Mutations in a minibinder directed at a DUF4326 domain-containing protein

The surface covered by the binder combines exposed helical faces with neighbouring loops and the edge of a strand, and mixes small nonpolar side chains with polar and charged ones. It belongs to a DUF4326 domain-containing protein from Chloroflexota, of which the sequence shown may be a single domain.

Target: MCSITNFKRYGSIQALNQAFGDHWVYIGRANSYAGLEQSPLANPFKVKDFGGRGRTLPHYRRWLWERIQAGDEVILNALKAIADDTVLVCWCKPGPCHGDVVKAAAAWVRNQTDA

Starting binder, 87 residues: ARIPRRIRRILIRQLLRLLISLSRRFIIRYPLRRKVRKKLNKIIRKAKILLRKKRINRKFNKKVNKLWKKFFKIRRKVIKKIRAKKA

A model of the two together, with the target as the first chain:
């Protein structure tokens, strides 16, 4: 099963590359200070609009499922690119994290296509 | 509900860069047959060509998705073979 880590633990793309090589995948919003581009799997539901990080997760889960059912090729390719040895990089852990939803979705999508 | 078109174009380019990285990883990590290695190098070359294009239209998107389909097919076959040897 893939793992999830917080970008802050490493502090830079160079540190992530040193720790994981090319096995990591960023799943957050664009962050120009860190040099991180927008992920297709970024949570589009802002914490400030919903009163807390955990409160966005039901909406994110529903949104991601709708994208999968619609056959959204950007979302599907992003999910299929996640393998069992992939390290997902977020800003959320150890708090509530949309990465847990991504992890489950990636496993489900891969199981559908590999069967 | 849908990702805005401007953001979607950025995401497609990022996914192409990821595809290149994943394809190179497969070539480095596994003892692949020459034909399989040639297919992955062709995917890398075509993805790099697509990354240089300024316009992202429907034809561009079809080419991107075709490259991803080829990569996933190769990955499925390689992983299946590795798992069969471990069994």
């Amino acid at each position: 099963m893939c793992s999830i880590t917080n970008f802050k633990r490493y502090g830079s793309i160079q540190a992530l590359n040193q720790a994981f090589g090319d096995h990591w995948v960023y799943i957050g919003r664009a962050n120009s200070y860190a040099g991180l581009e927008q992920s297709p799997l970024a949570n589009p539901f802002k914490v400030k609009d919903f009163g807390g990080r955990g409160r966005t997760l039901p909406h994110y889960r529903r949104w991601l499922w709708e994208r999968i059912q619609a056959g959204d090729e950007v979302i599907l390719n992003a999910l299929k690119a996640i393998a069992d040895d992939t390290v997902l990089v977020c800003w959320c852990k150890p708090g509530p994290c949309h990465g847990d939803v991504v992890k489950a979705a990636a496993a489900w999508v891969r199981n559908q296509t590999d069967a | 509900a849908r990702i805005p078109r401007r953001i979607r174009r950025i995401l497609i380019r990022q996914l192409l860069r990821l595809l290149i990285s994943l394809s190179r990883r497969f070539i480095i990590r596994y003892p692949l047959r020459r034909k399989v290695r040639k297919k992955l190098n062709k995917i890398i070359r075509k993805a790099k060509i697509l990354l240089r294009k300024k316009r992202i239209n429907r034809k561009f998107n079809k080419k991107v998705n075709k490259l991803w389909k080829k990569f996933f097919k190769i990955r499925r076959k390689v992983i299946k073979k590795i798992r069969a040897k471990k069994a």

The binder's first helix runs past target Asp22, His23, Glu37 to Pro40 and Val74, while its third helix lies against target Glu73, Asn77, Lys80 and Ala81. None of these binders has been made or assayed, and every structure and binding effect is computed. Mutations are always in the binder. Each design is built on and compared with the reference, the best design up to that point, which changes only where stated.

1. Phe72 to Leu leaves the binder with a looser predicted hold on the target than the reference. In the third helix, Phe72 packs against target Asn77 and Lys80, whereas leucine reaches only Lys80. A flat ring may cover this surface better, although contacts also shift far away, where binder Ala1 loses its backbone hydrogen bond to target Trp63.

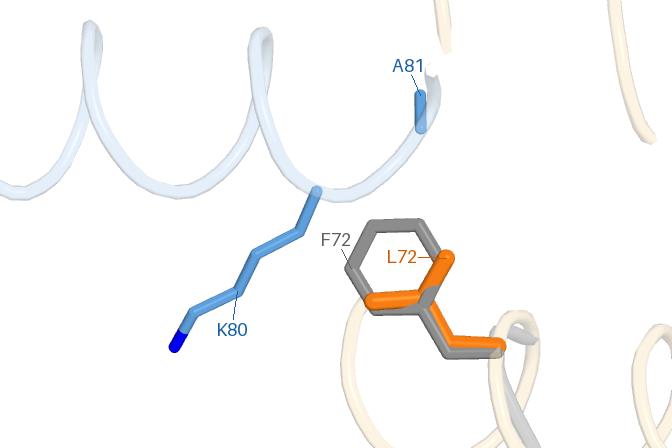
Phe72 to Leu near target Lys80 and Ala81, with the old binder laid onto the new pose, the old side chain gray, the new one orange and target residues blue. Dashes in these pictures mark polar contacts in a single prediction; only those that persist from model to model count as bonds in the text.

2. The affinity predicted for Asn65 to Ser trails that of the reference. Asn65, also in the third helix, hydrogen-bonds to target Glu73 and Asn77 and packs against Glu73. Serine only grazes Glu73, probably because its hydroxyl is too close to the backbone to span the distance covered by the amide.

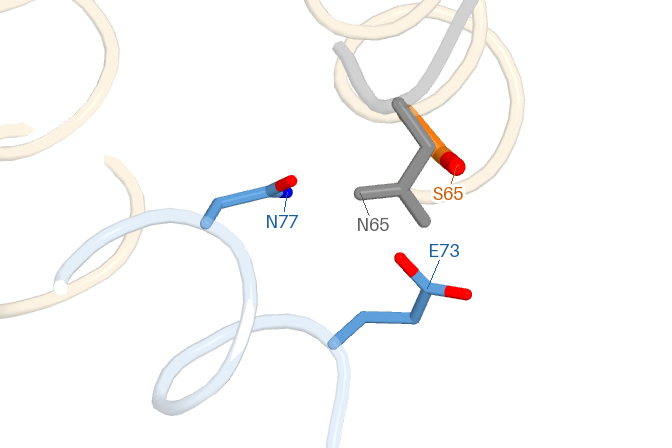
Asn65 to Ser beside target Glu73 and Asn77.

3. Following Arg17 to His and Arg25 to Glu, the target is expected to be bound far worse than by the reference. These first-helix arginines supply, respectively, a salt bridge to target Glu37 and packing against target Asp22 and His23. The variant cannot be placed reliably. Removing positive charge beside acidic residues, and adding a carboxylate near Asp22, are plausible causes that this design cannot separate.

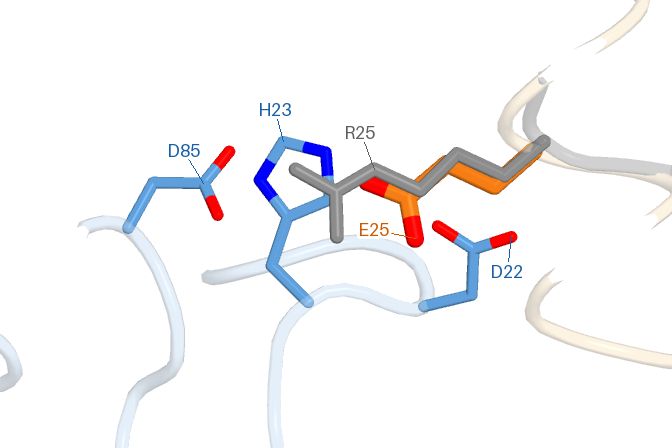
Arg25 to Glu, laid onto the reference pose, with target Asp22, His23 and Asp85.

4. Arg75 to Val greatly loosens the modelled hold on the target. From the third helix, Arg75 hydrogen-bonds to the backbone of target Lys80; with valine, no dependable binding arrangement emerges. A short hydrocarbon side chain can neither reach that backbone nor donate a hydrogen bond, which suggests that the arginine anchors this end of the interface.

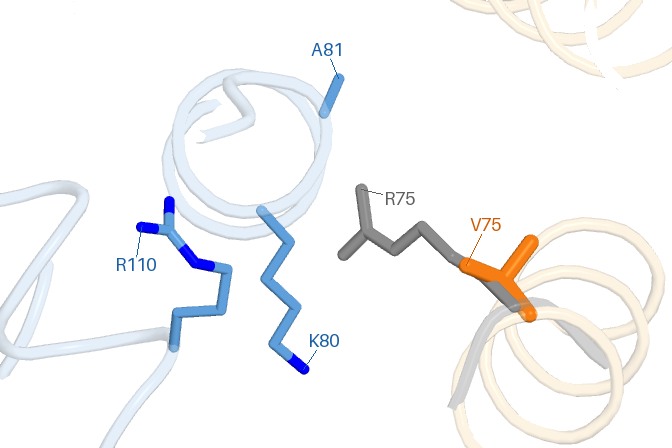
Arg75 to Val, laid onto the reference pose, with target Lys80, Ala81 and Arg110.

5. The computed affinity conferred by Phe72 to His falls far short of that of the reference. The position of the binder becomes uncertain, so no new contacts can be assigned. Histidine retains a ring, but a smaller and more polar one, which may be a poor substitute for the nonpolar face that phenylalanine presents to target Asn77 and Lys80.

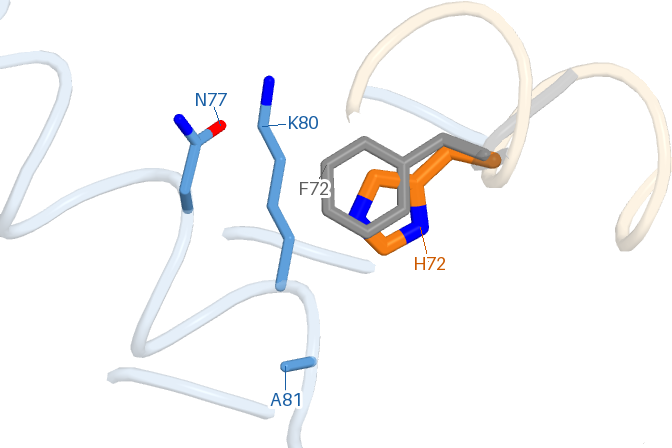
Phe72 to His, laid onto the reference pose, with target Asn77, Lys80 and Ala81.

6. After Gln14 to Ala, the target is predicted to be bound better, and this design becomes the reference. Gln14 packs against target Glu37, while alanine merely brushes Glu37 and Gln38. Elsewhere, binder Arg17 gains packing on Glu37, Leu15 reaches target Asn77, and Arg25 hydrogen-bonds to the backbone of target Trp24, though Arg8 leaves target Val74. A small, helix-favoring residue perhaps lets the first helix settle more comfortably against the loop.

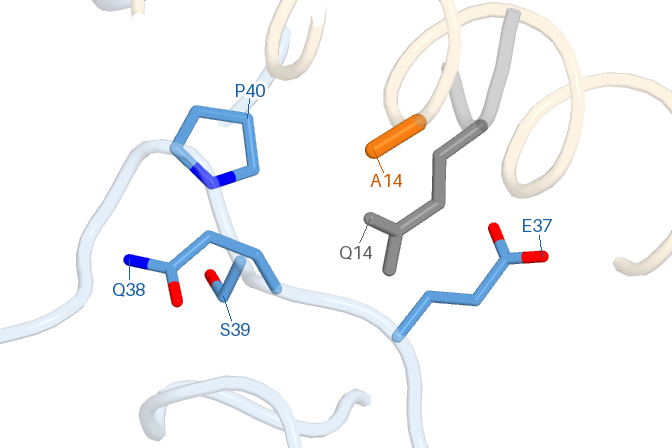
Gln14 to Ala opposite target Glu37, Gln38, Ser39 and Pro40.

7. Leu11 to Phe with Phe72 to Leu leaves the predicted hold about as it was. In the first helix, position 11 gives up target Gln38, keeps Pro40 and extends to Pro44 and Trp63, natural partners for an aromatic ring. Position 72 retains target Lys80 but loses Asn77 and Ala81. A gain at one site may offset a loss at the other, but Phe11 is not examined alone here.

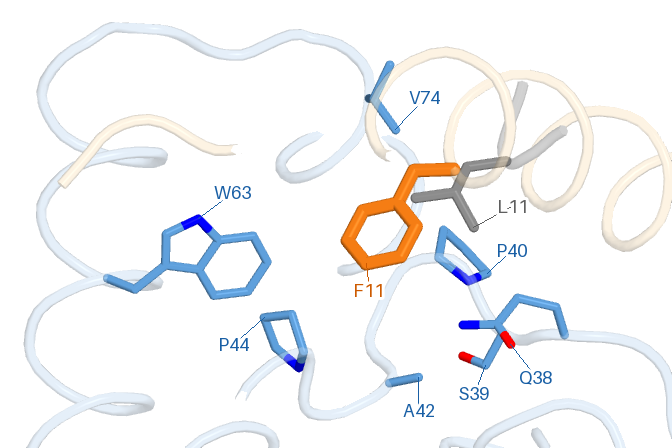
Leu11 to Phe among target Gln38, Pro40, Pro44 and Trp63.

8. The affinity expected from Ala14 to Gln and Arg75 to Lys lies far below that of the reference, and the complex is no longer well defined. Arg75 in the reference hydrogen-bonds to the backbone of target Lys80 and Ala81; lysine keeps the charge but lacks the broad guanidinium group. Since the starting binder accommodates Gln14 beside target Glu37, suspicion falls mainly on the lysine, though it is not isolated.

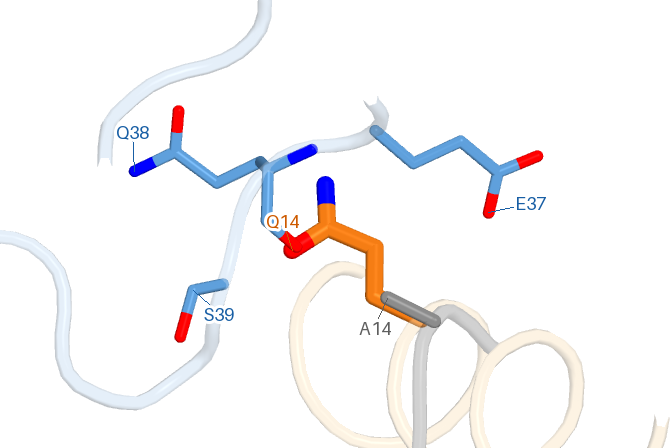
Ala14 to Gln beside target Glu37, Gln38 and Ser39.

9. Following Leu22 to Asn and Arg75 to Gln, the target is predicted to be bound much worse, with no trustworthy placement of the binder. Leu22, in the first helix, makes only glancing contact with target Asp22 and Ala81. Glutamine is shorter than arginine and uncharged, so it may miss the backbone of target Lys80 and Ala81. This fits the other replacements of Arg75, but Asn22 could also destabilize its helix.

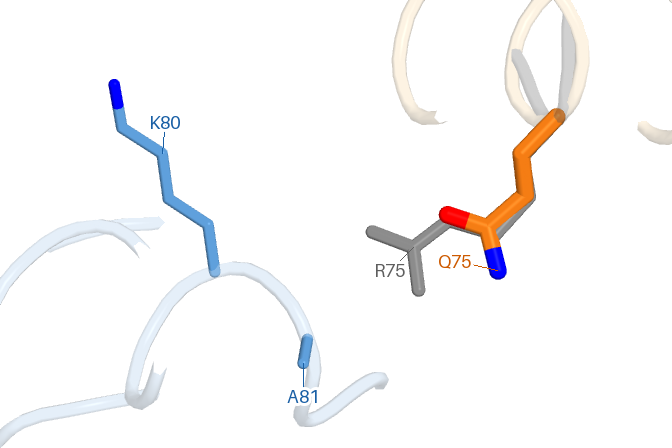
Arg75 to Gln, laid onto the reference pose, with target Lys80 and Ala81.

10. Trp68 to Thr leaves the computed hold essentially unchanged. The tryptophan, in the third helix, packs against target Asn77 and Ala81. Threonine loses Ala81 but still packs against Asn77 and adds a hydrogen bond to it. The polar interaction may compensate for the lost surface, so a large ring appears dispensable here.

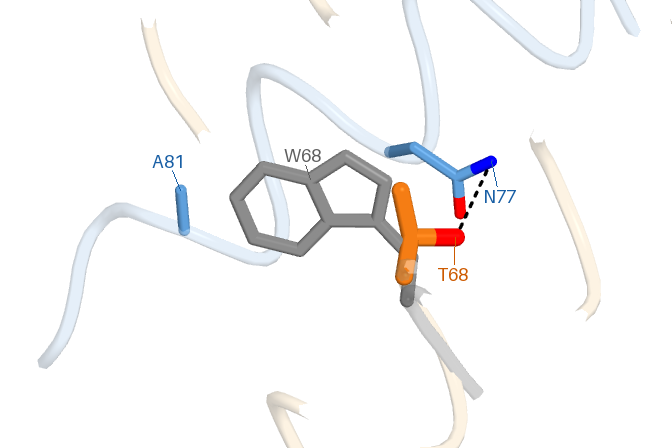
Trp68 to Thr beside target Asn77 and Ala81.

11. The modelled affinity with Asn65 to Lys is lower than that of the reference. Lysine packs against target Glu73 and forms a salt bridge with it, but the hydrogen bonds of asparagine to Glu73 and Asn77 disappear. Together with the serine variant, this suggests that linking both target residues matters more than complementing the charge of one.

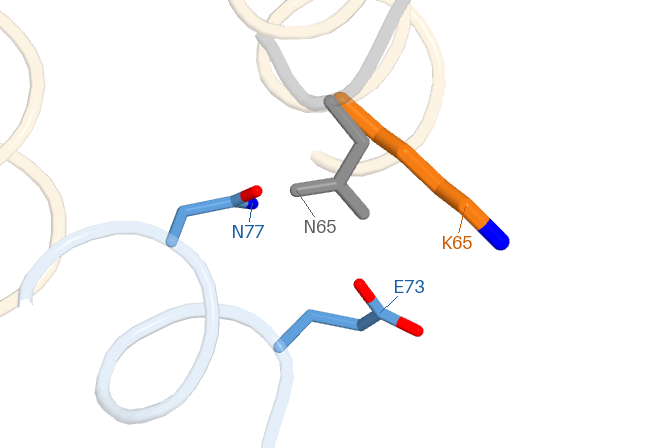
Asn65 to Lys beside target Glu73 and Asn77.

12. With Phe72 to Trp, the target is expected to be bound far less well. Phenylalanine rests on target Asn77, Lys80 and Ala81, whereas the tryptophan variant finds no convincing position. The indole may be too bulky for the space between the helices. As histidine also fares badly, aromatic character alone seems insufficient.

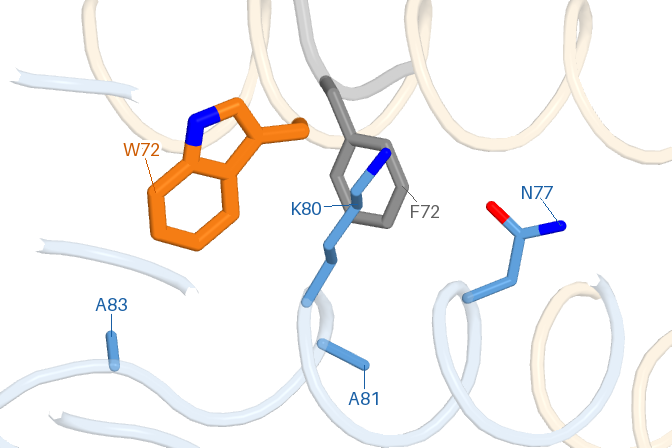
Phe72 to Trp near target Asn77, Lys80, Ala81 and Ala83.

13. Arg8 to Gln with Leu15 to Ala tightens the predicted hold, and both mutations pass into the reference. In the first helix, position 8 loses its salt bridge to target Asp72 and makes no lasting contact. Position 15 exchanges target Val74, Asn77 and Ala78 for Pro40, while binder Leu18 gains packing on Pro40 and Ala78. Trimming Leu15 may make room for Leu18, but neither mutation can be credited separately.

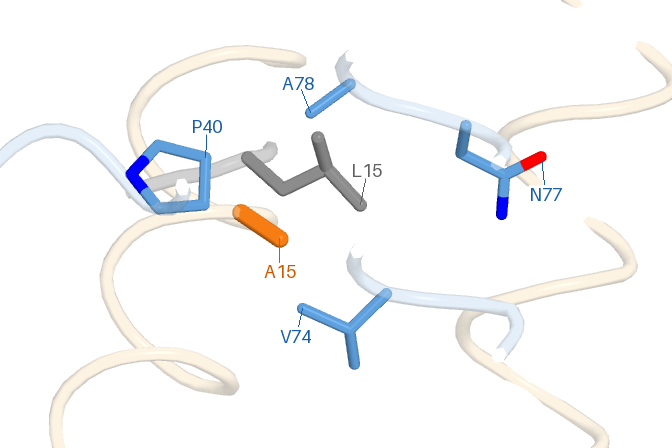
Leu15 to Ala among target Pro40, Val74, Asn77 and Ala78.

14. The affinity computed for Arg13 to Lys roughly equals that of the reference. Although position 13 lies in the first helix, neither side chain makes steady contact with the target. An exchange that preserves charge away from the interface presumably has little to disturb.

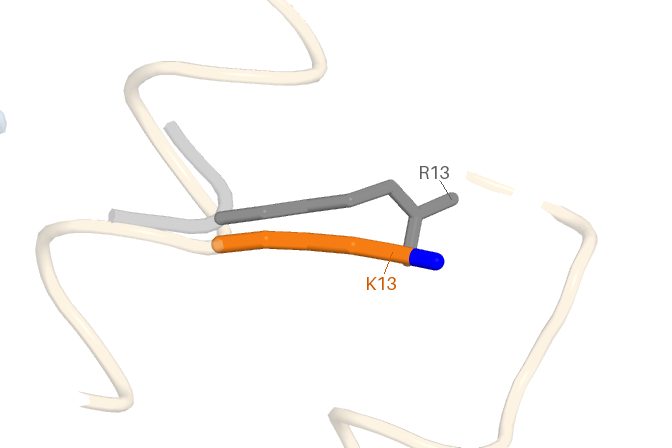
Arg13 to Lys, with no target residue close enough to be drawn.

15. Following Ile3 to Phe and Leu18 to Val, predicted binding is far worse, and the arrangement of the complex is unresolved. Ile3, in the N-terminal loop, packs against target Pro44, Phe45 and Trp63, and Leu18 against Pro40 and Ala78. Phenylalanine might crowd the former site, or the shorter, β-branched valine might underfill the latter; either or both could be responsible.

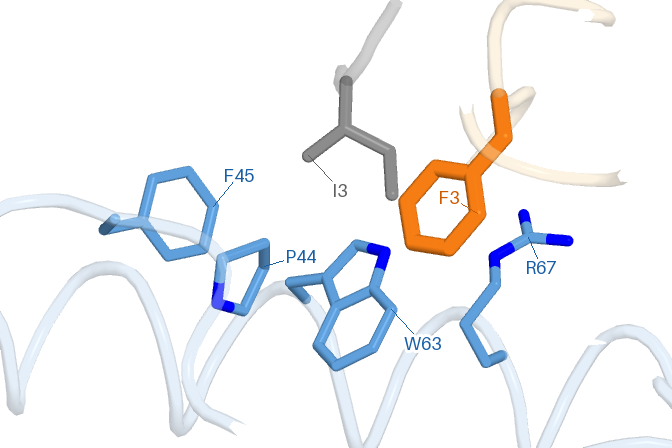
Ile3 to Phe, laid onto the reference pose, with target Pro44, Phe45, Trp63 and Arg67.

16. Arg29 to Tyr gives a tighter modelled hold, and this design becomes the reference. At the end of the first helix, Arg29 now packs only against target Asp22. Tyrosine keeps that contact and extends over target Asn17 and Gly21. Glycine leaves the backbone exposed, and a flat ring can plausibly lie against it more closely than a flexible, charged chain.

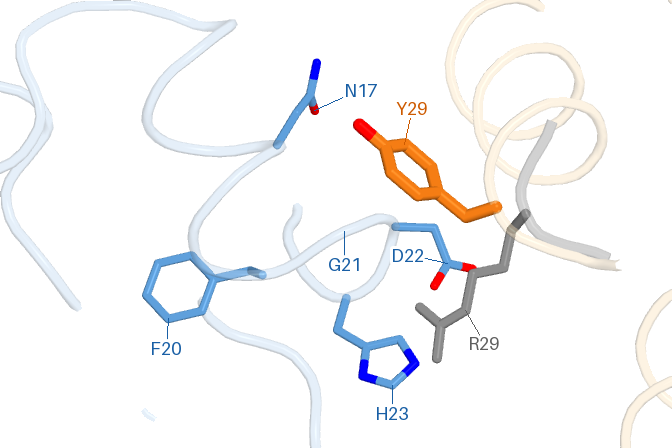
Arg29 to Tyr beside target Asn17, Gly21 and Asp22.

17. The predicted affinity with Lys54 to Arg and Phe72 to Leu about matches that of the reference. Position 54, in a loop, has no steady target contact with either residue. Leucine this time keeps the packing on target Asn77, Lys80 and Ala81, although binder Leu18 loses target Ala78 and Arg75 loses its hydrogen bond to the Lys80 backbone. The cost of Leu72 thus seems to depend on the surrounding sequence.

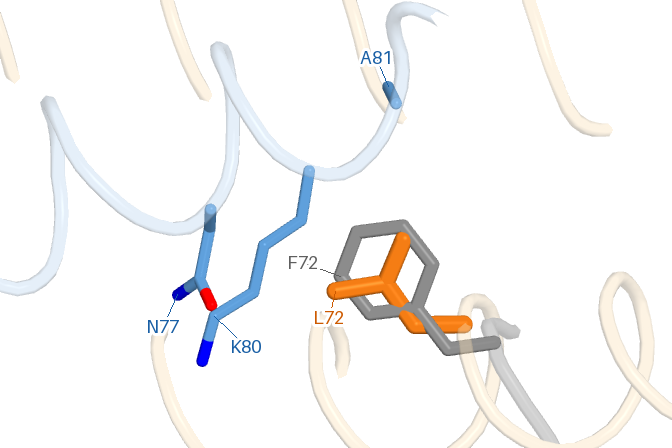
Phe72 to Leu beside target Asn77, Lys80 and Ala81.

The best binder overall is design 16, which carries Arg8 to Gln, Gln14 to Ala, Leu15 to Ala and Arg29 to Tyr. It is predicted to bind far better than the starting design, through a confidently modelled interface.

Final binder: ARIPRRIQRILIRAALRLLISLSRRFIIYYPLRRKVRKKLNKIIRKAKILLRKKRINRKFNKKVNKLWKKFFKIRRKVIKKIRAKKA

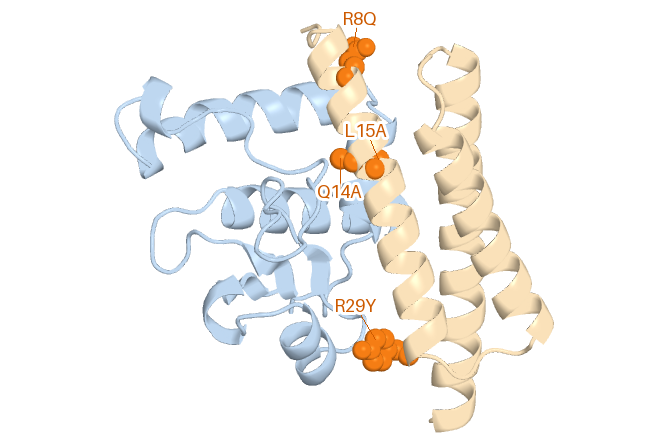
The whole final complex, with the target pale blue, the binder pale orange and side chains that differ from the start as orange spheres.

Against the target helix bearing Glu73 to Ala81, the predictions favor three binder residues: Asn65 to link Glu73 and Asn77, Phe72 to cover Asn77, Lys80 and Ala81, and Arg75 to hydrogen-bond to the backbone of the last two. They disfavor serine or lysine at 65 and histidine or tryptophan at 72, and every design lacking Arg75 fares far worse. Leucine at 72 brings no evident advantage, while position 68 accepts either tryptophan or threonine.

Along the binder's first helix, the predictions favor alanine at 14, facing target Gln38 and Pro40, and tyrosine at 29, over target Asn17, Gly21 and Asp22. Alanine at 15 is favored in combination with glutamine at 8. Nonpolar binder residues Ile3, Leu11, Ile12 and Leu18 cover target Trp63, Pro40, Val74 and Ala78, while binder Arg17 and Arg25 lie against the acidic Glu37 and Asp22. On the evidence of paired mutations only, it is prudent to keep both arginines and to avoid enlarging Ile3 or shortening Leu18.